# A minibinder against a Streptomyces anti-sigma factor antagonist

The surface this binder covers is formed by helices and adjoining loops of an anti-sigma factor antagonist from an unclassified Streptomyces. It mixes exposed hydrophobic side chains with small polar ones and a scattering of charges.

Target sequence: MDHEAVGTAGLGRRLHVEVGQHGSSTVFTPAGELDHHTADLLAEPITKAVEEGATRLVVDCSGLEFCDSTGLNVLLGARLQAEARGGAVHLAAMRPTVARVFEITGADSVFSVHETLDQALQE

Starting binder, 69 residues: REKYEEILYAFFREFRRRYERGEVDAEEMIKLFKRVFRELSGDDDEELEEGVEEFKALVAAFKRIRRLR

Predicted structure:
Amino acid sequence: MDHEAVGTAGLGRRLHVEVGQHGSSTVFTPAGELDHHTADLLAEPITKAVEEGATRLVVDCSGLEFCDSTGLNVLLGARLQAEARGGAVHLAAMRPTVARVFEITGADSVFSVHETLDQALQE
Amino acid sequence: REKYEEILYAFFREFRRRYERGEVDAEEMIKLFKRVFRELSGDDDEELEEGVEEFKALVAAFKRIRRLR
Repeated sequence: MDHEAVGTAGLGRRLHVEVGQHGSSTVFTPAGELDHHTADLLAEPITKAVEEGATRLVVDCSGLEFCDSTGLNVLLGARLQAEARGGAVHLAAMRPTVARVFEITGADSVFSVHETLDQALQE
Repeated sequence: REKYEEILYAFFREFRRRYERGEVDAEEMIKLFKRVFRELSGDDDEELEEGVEEFKALVAAFKRIRRLR
């Protein structure tokens, strides 16, 4: 399979999502802004991974610069999909600007939130 | 951009405070937000609509999350 097609998508100003594996975890690394214009760029790979059997999902938020209610709903949907199969969603390394939407809505109480990616990858 | 974000979260914080005390319902706060935000968006109807939709979506997410807890 040729990886070059992903690297030339030209979406550098909005959102780019890398997907990888680390042990039993499927790791999603969004970089940029997660909002109503870009939500599918994260939602679609998550749904695909869950349909393929992924259960432990880790979202590395270290490159996430912005997240609005639409981005929050993508993650809540991911939580629903994973938990329906006995899995879970872990969020790591949120910047303060992103963490704020989670705090003000109370979303931080329904996810496994970690300060670092390494912590999220430890079971 | 950043200006509107501050206003959005300030309104939402006030909504949450009043809602938890039973002093306001969501529909009343959405109307108030729309009126104030219209004055700040300067007749940019697209920005007004986007801001109002975001506020509504945050209200819905907040209510949904409370039921999960």

The binder's helix 1 lies against target F66, R100 and I104, while its helix 3 runs from target D68 and S69 toward L76, T105 and A107. All structures and binding effects here are computed, not measured in the laboratory. Each mutant is built on the best design so far, and every substitution is in the binder.

## 1. E5R

Binder E5, in helix 1, packs against target F66 and forms a salt bridge with R100. With E5R, predicted binding goes up relative to the starting design. The arginine keeps F66 and trades the salt bridge for a hydrogen bond to the target's C67 backbone. A positive charge may suit a spot near target E33 and D68 better than a negative one. E5R is carried forward.

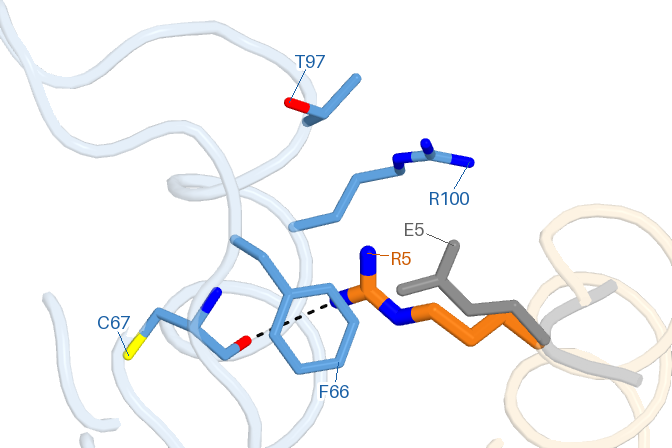
E5R near target F66, C67 and R100, with the old side chain gray, the new one orange and target residues blue. In every panel, a dashed line is a polar contact in that particular model; the text counts only contacts that most of the models share.

## 2. R5M+A57Y

Binder R5 touches target F66 and the C67 backbone, while A57, in helix 3, only grazes target S69. The mutant's predicted binding resembles that of the best design so far, which stands. Methionine finds no lasting contact, and tyrosine merely brushes target S69 and T70. Unless the substitutions offset each other, removing the glutamate may have mattered more than adding arginine.

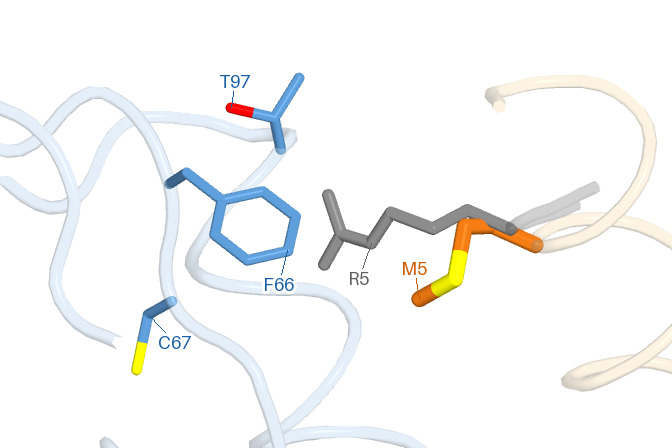
R5M beside target F66, C67 and T97.

## 3. Y9F

Binder Y9, in helix 1, rests on target R100, V101 and I104. Swapping in Y9F is expected to leave a weaker binder, so tyrosine stays. Phenylalanine touches the same residues, while binder R13 comes close to the like-charged target R100. The hydroxyl may be useful at this partly polar site, but no lost hydrogen bond explains the result.

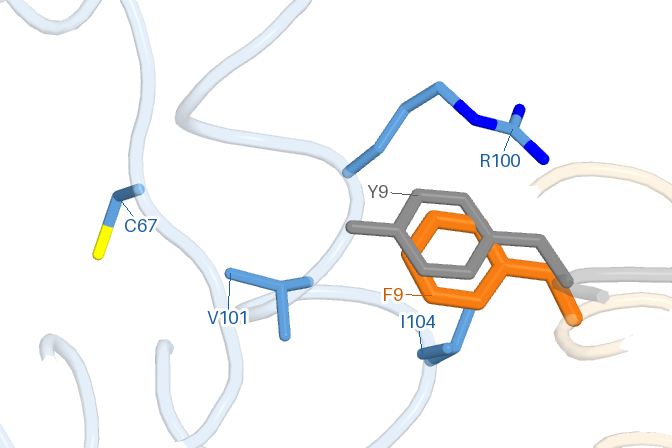
Y9F among target C67, R100, V101 and I104.

## 4. F62Q

In helix 3, binder F62 packs against target T105. Computed against the best design so far, F62Q is negative for binding and is dropped. Glutamine hardly reaches T105, and a new contact between binder L68 and target R79 does not compensate. The ring probably covers the threonine's methyl group better than a flexible, polar side chain can.

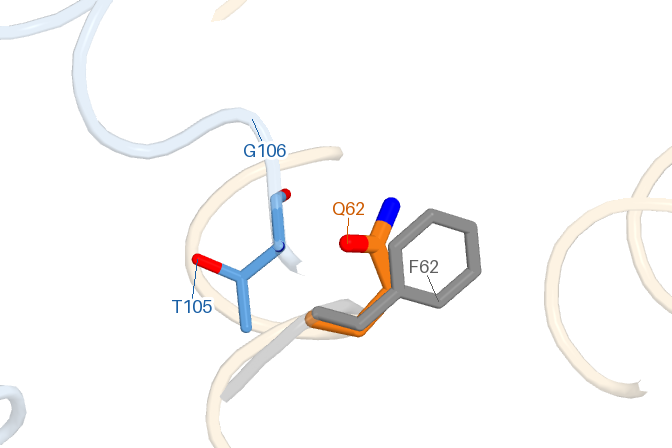
F62Q next to target T105 and G106.

## 5. R1K

Binder R1, in the loop at the N-terminus, forms a salt bridge with target E33. With R1K, predicted binding is flat, and arginine is retained. The lysine has no persistent partner on the target. An exposed ion pair on a mobile chain end probably contributes little, since water competes for both charges.

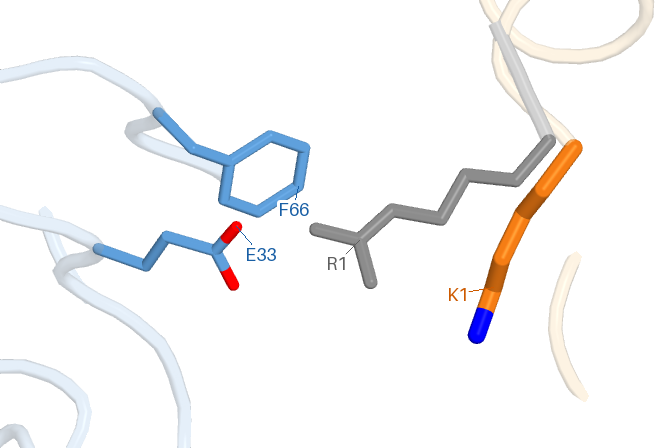
R1K near target E33 and F66.

## 6. Y9D

This mutant returns to binder Y9, whose ring lies on target R100, V101 and I104. Predicted binding by the Y9D variant trails that of the best design so far, and it is set aside. Aspartate only skims R100 and I104. Binder R5 also loses target F66, and binder E6 loses its salt bridge to R100. A short carboxylate apparently cannot replace the ring's packing, even beside an arginine.

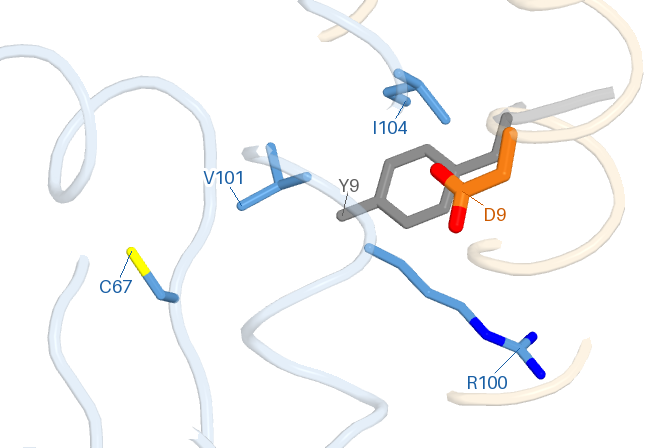
Y9D with target R100, V101 and I104.

## 7. E6Y+F62Q

Binder E6, in helix 1, pairs with target R100, and F62 sits against target T105. Together, the substitutions are expected to make a far weaker binder, and neither is kept. Tyrosine has no stable contact and glutamine scarcely meets T105, although helix 3 gains contacts with target S69, L72 and N73. Since F62Q alone costs less, losing the E6 salt bridge probably adds to the damage, though E6Y is never tested alone.

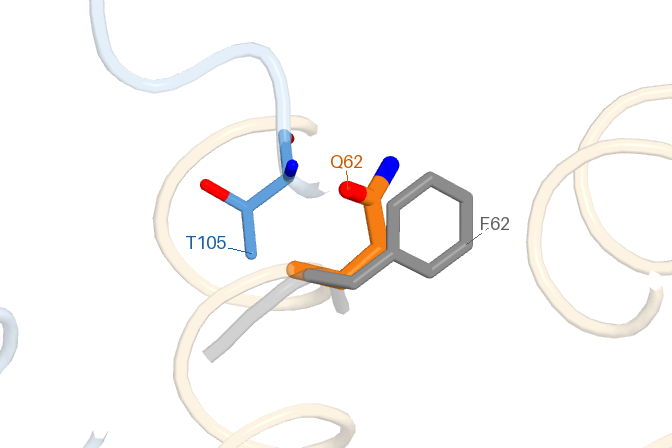
F62Q beside target T105.

## 8. E54D+A57G

Binder E54, in helix 3, hydrogen-bonds to the side chain and backbone of target S69, close to the like-charged D68. Binder A57 lightly touches S69. The computed outcome is flat for binding, so the best design so far stands. Aspartate preserves the S69 hydrogen bonds and the proximity to D68, while the glycine backbone bonds to target N73. Either acid seems able to serve S69, though glycine's cost to the helix could mask a gain.

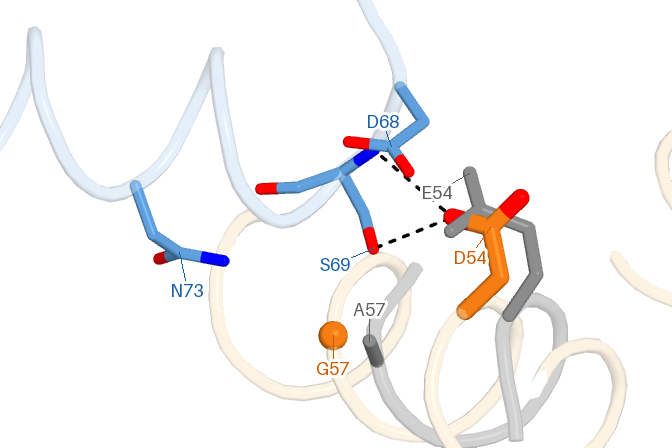
E54D+A57G near target D68, S69 and N73.

## 9. A61V

Binder A61, in helix 3, makes only glancing contact with target L72 and N73. With A61V, predicted binding rises above that of the best design so far. Valine packs against target L72 and T105. Its extra methyl groups likely fill a gap that alanine leaves, burying nonpolar surface on both sides. A61V joins E5R in the design.

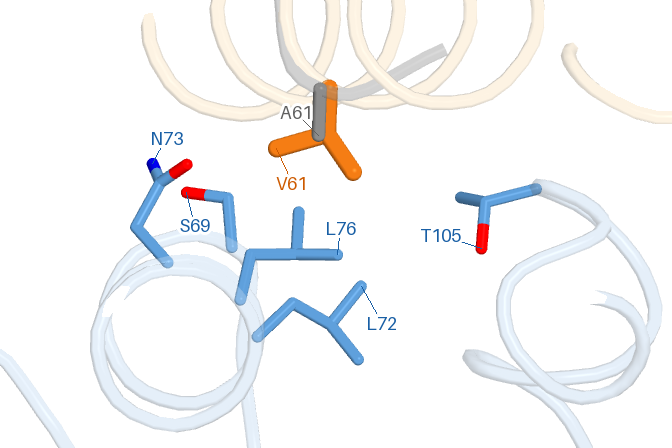
A61V among target S69, L72, N73 and T105.

## 10. L58Q+R64M

Along helix 3, binder L58 lies against target S69, while R64 hydrogen-bonds to target N73 and leans on L76. Predicted binding falls far behind that of the best design so far, and the pair is discarded. The mutant cannot be placed reliably on the target, so there are no new contacts to interpret. A polar amide replacing leucine is a plausible cause, but this mutant cannot separate the two substitutions.

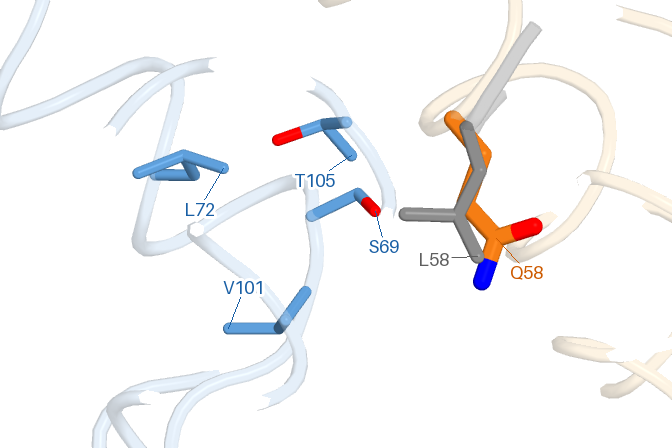
L58Q with target S69, L72, V101 and T105.

## 11. F12V+R69Q

Binder F12, in helix 1, covers target I104 and T105. Binder R69, in the C-terminal loop, hydrogen-bonds to target S109 and touches V110. Swapping in both is predicted to give a stronger binder, and they are carried forward. Valine keeps I104 and glutamine keeps S109. Meanwhile binder L58 gains target T105, and binder I65 shifts from T105 to V110. A smaller residue at position 12 may let helix 3 settle better, but neither substitution can be credited alone.

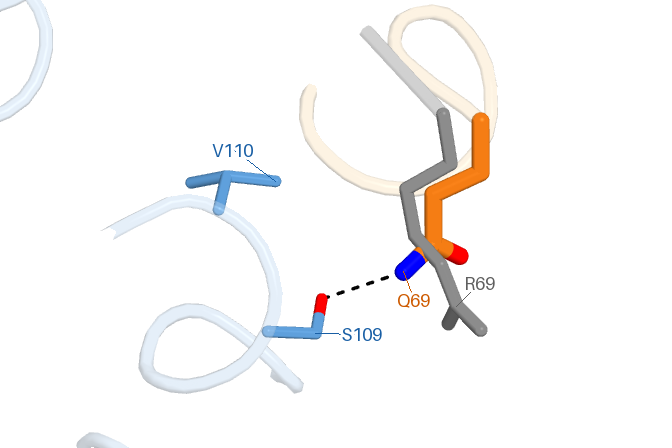
R69Q beside target S109 and V110.

## 12. Q69N

The binder's new Q69 hydrogen-bonds to target S109. Computed against the best design so far, Q69N is neutral for binding, and glutamine remains. Asparagine makes the same bond, suggesting that the chain end can accommodate either length of amide. Elsewhere, a salt bridge between binder R13 and target E103 disappears without evident cost.

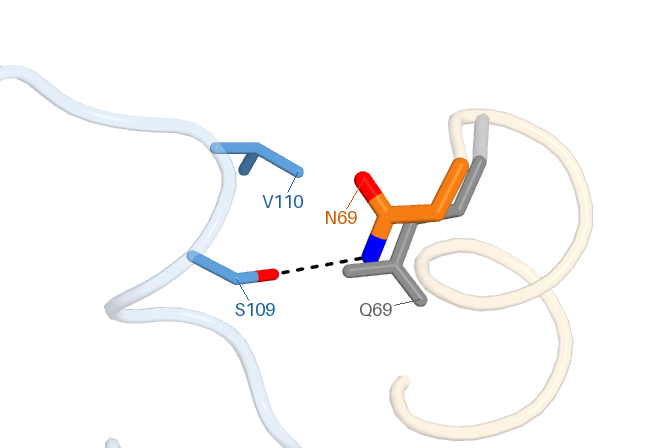
Q69N near target S109 and V110.

## 13. A10D+A57G

Binder A10, in helix 1, has no regular contact with the target, and A57 just brushes target S69. With this pair, predicted binding stays level, and neither is adopted. Aspartate also finds no partner, and glycine remains at the fringe of S69. Contacts shift elsewhere, including another loss of the bridge from binder R13 to target E103, but both positions look peripheral.

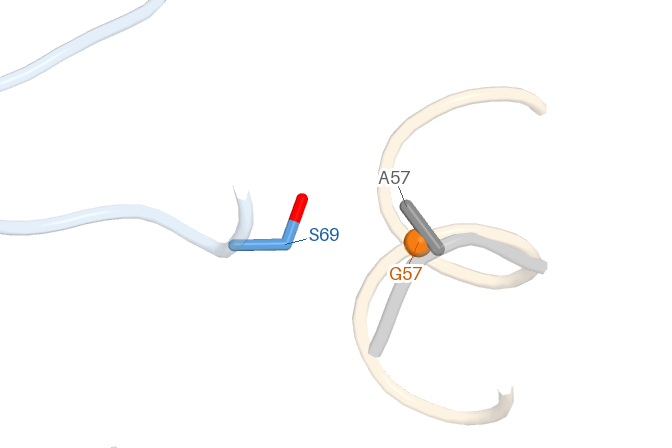
A57G next to target S69.

## 14. L58N

Binder L58 now nestles among target S69, V101 and T105. Predicted binding by the L58N variant is far below that of the best design so far, so leucine stays. Asparagine retains only T105, while binder E54 loses its packing against S69 and binder R13 its bridge to target E103. An amide is probably costly to bury in this largely nonpolar recess, which would also account for L58Q+R64M.

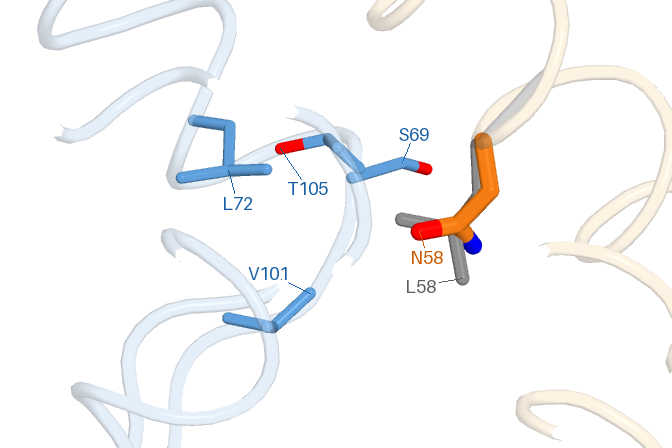
L58N among target S69, L72, V101 and T105.

## 15. I65L

Late in helix 3, binder I65 fits against target L76, G106, A107 and V110. Swapping in I65L is expected to weaken the binder, and it is not kept. Leucine holds those partners and adds T105, but binder L68 loses target V110. The two side chains are isomers, so shape is the likely issue: branching farther from the backbone may disturb the neighboring packing.

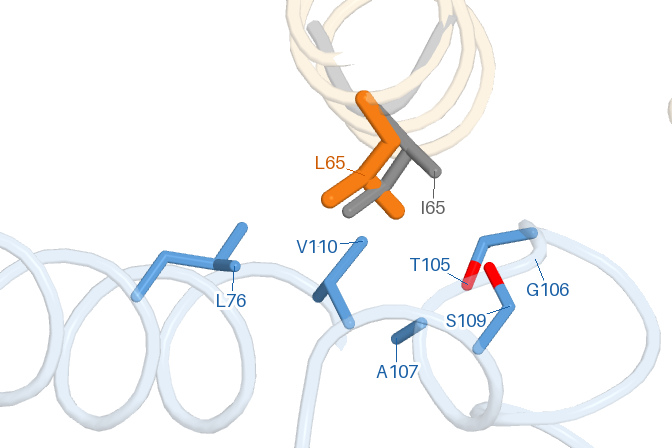
I65L against target L76, T105, G106, A107 and V110.

## 16. R64Q

Binder R64 offers a hydrogen bond to target N73 and lies across L76. The computed outcome of R64Q is flat for binding, leaving the design unchanged. Glutamine only grazes both residues, so the arginine's contacts seem dispensable. That points further toward L58Q as the main problem in mutant 10.

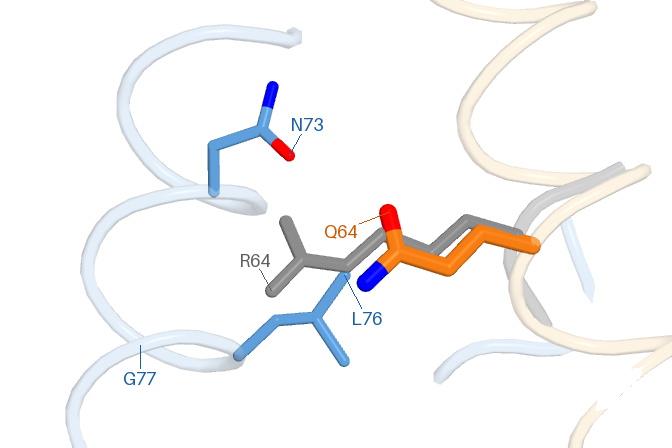
R64Q near target N73, L76 and G77.

## 17. R13V+R64K

Binder R13, in helix 1, packs against target I104 and pairs with E103, but also sits near the positive R100. Binder R64 contacts target N73 and L76. With both substituted, predicted binding holds about even, and both arginines stay. Valine keeps only I104, and lysine only the N73 hydrogen bond. At position 13, the lost attraction and the relieved repulsion may roughly cancel.

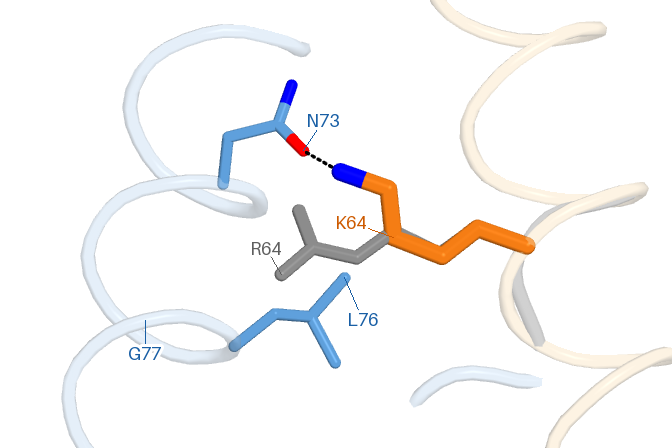
R64K beside target N73, L76 and G77.

## 18. R13D

Here the charge is reversed at binder R13, which touches target I104 and lies between E103 and R100. Predicted binding by the R13D variant matches that of the best design so far, which is retained. Aspartate still meets I104 and now pairs with R100, while binder R16 loses a hydrogen bond to the target's E103 backbone. With both charges nearby on the target, either sign can apparently find a partner.

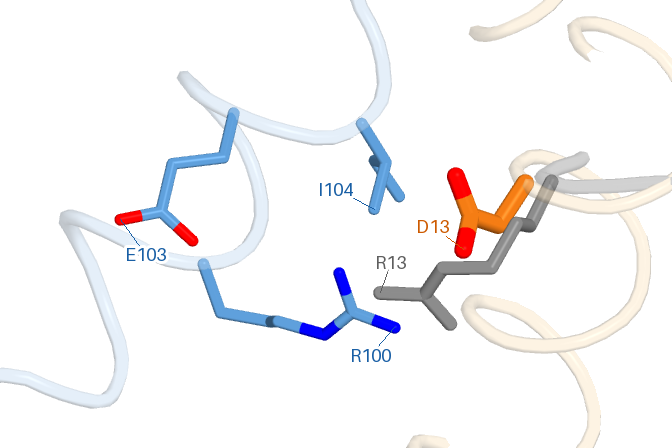
R13D among target R100, E103 and I104.

## What the target wants from a binder

The best design overall is mutant 11, carrying E5R+F12V+A61V+R69Q. Its predicted binding is far better than that of the starting design, and its interface is modelled with confidence.

Final binder: REKYREILYAFVREFRRRYERGEVDAEEMIKLFKRVFRELSGDDDEELEEGVEEFKALVAVFKRIRRLQ

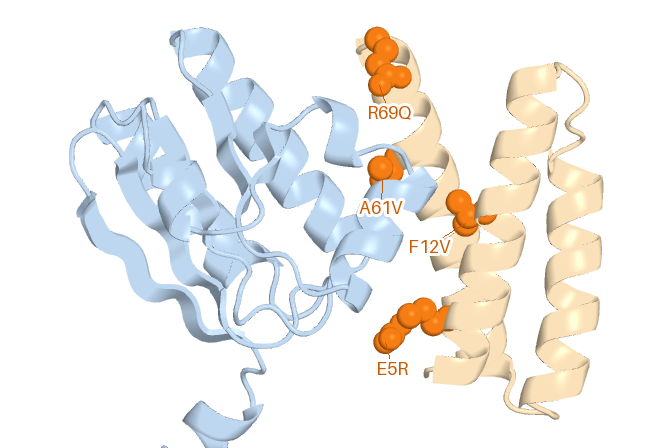
The final complex, with the target pale blue, the binder pale orange and side chains that differ from the start as orange spheres.

The predictions favor closely fitted hydrophobic side chains along the binder's helix 3. That means leucine at 58 against target V101 and T105, valine at 61 against L72 and T105, phenylalanine at 62 over T105, and isoleucine at 65 against L76, G106, A107 and V110.

On helix 1, they favor tyrosine at 9 over target R100, V101 and I104, arginine rather than glutamate at 5, and probably glutamate at 6 to pair with R100. Valine at 12 and glutamine at 69 are supported only as a pair. Binder positions 1, 10, 13, 57 and 64 appear tolerant, and either acid seems to serve at 54, facing target S69.

What the predictions disfavor is a polar amide at binder position 58 or 62, a small acid at 9, and even the conservative Y9F and I65L. Salt bridges at the rim often come and go with little computed effect, so the fit of the central side chains deserves attention first.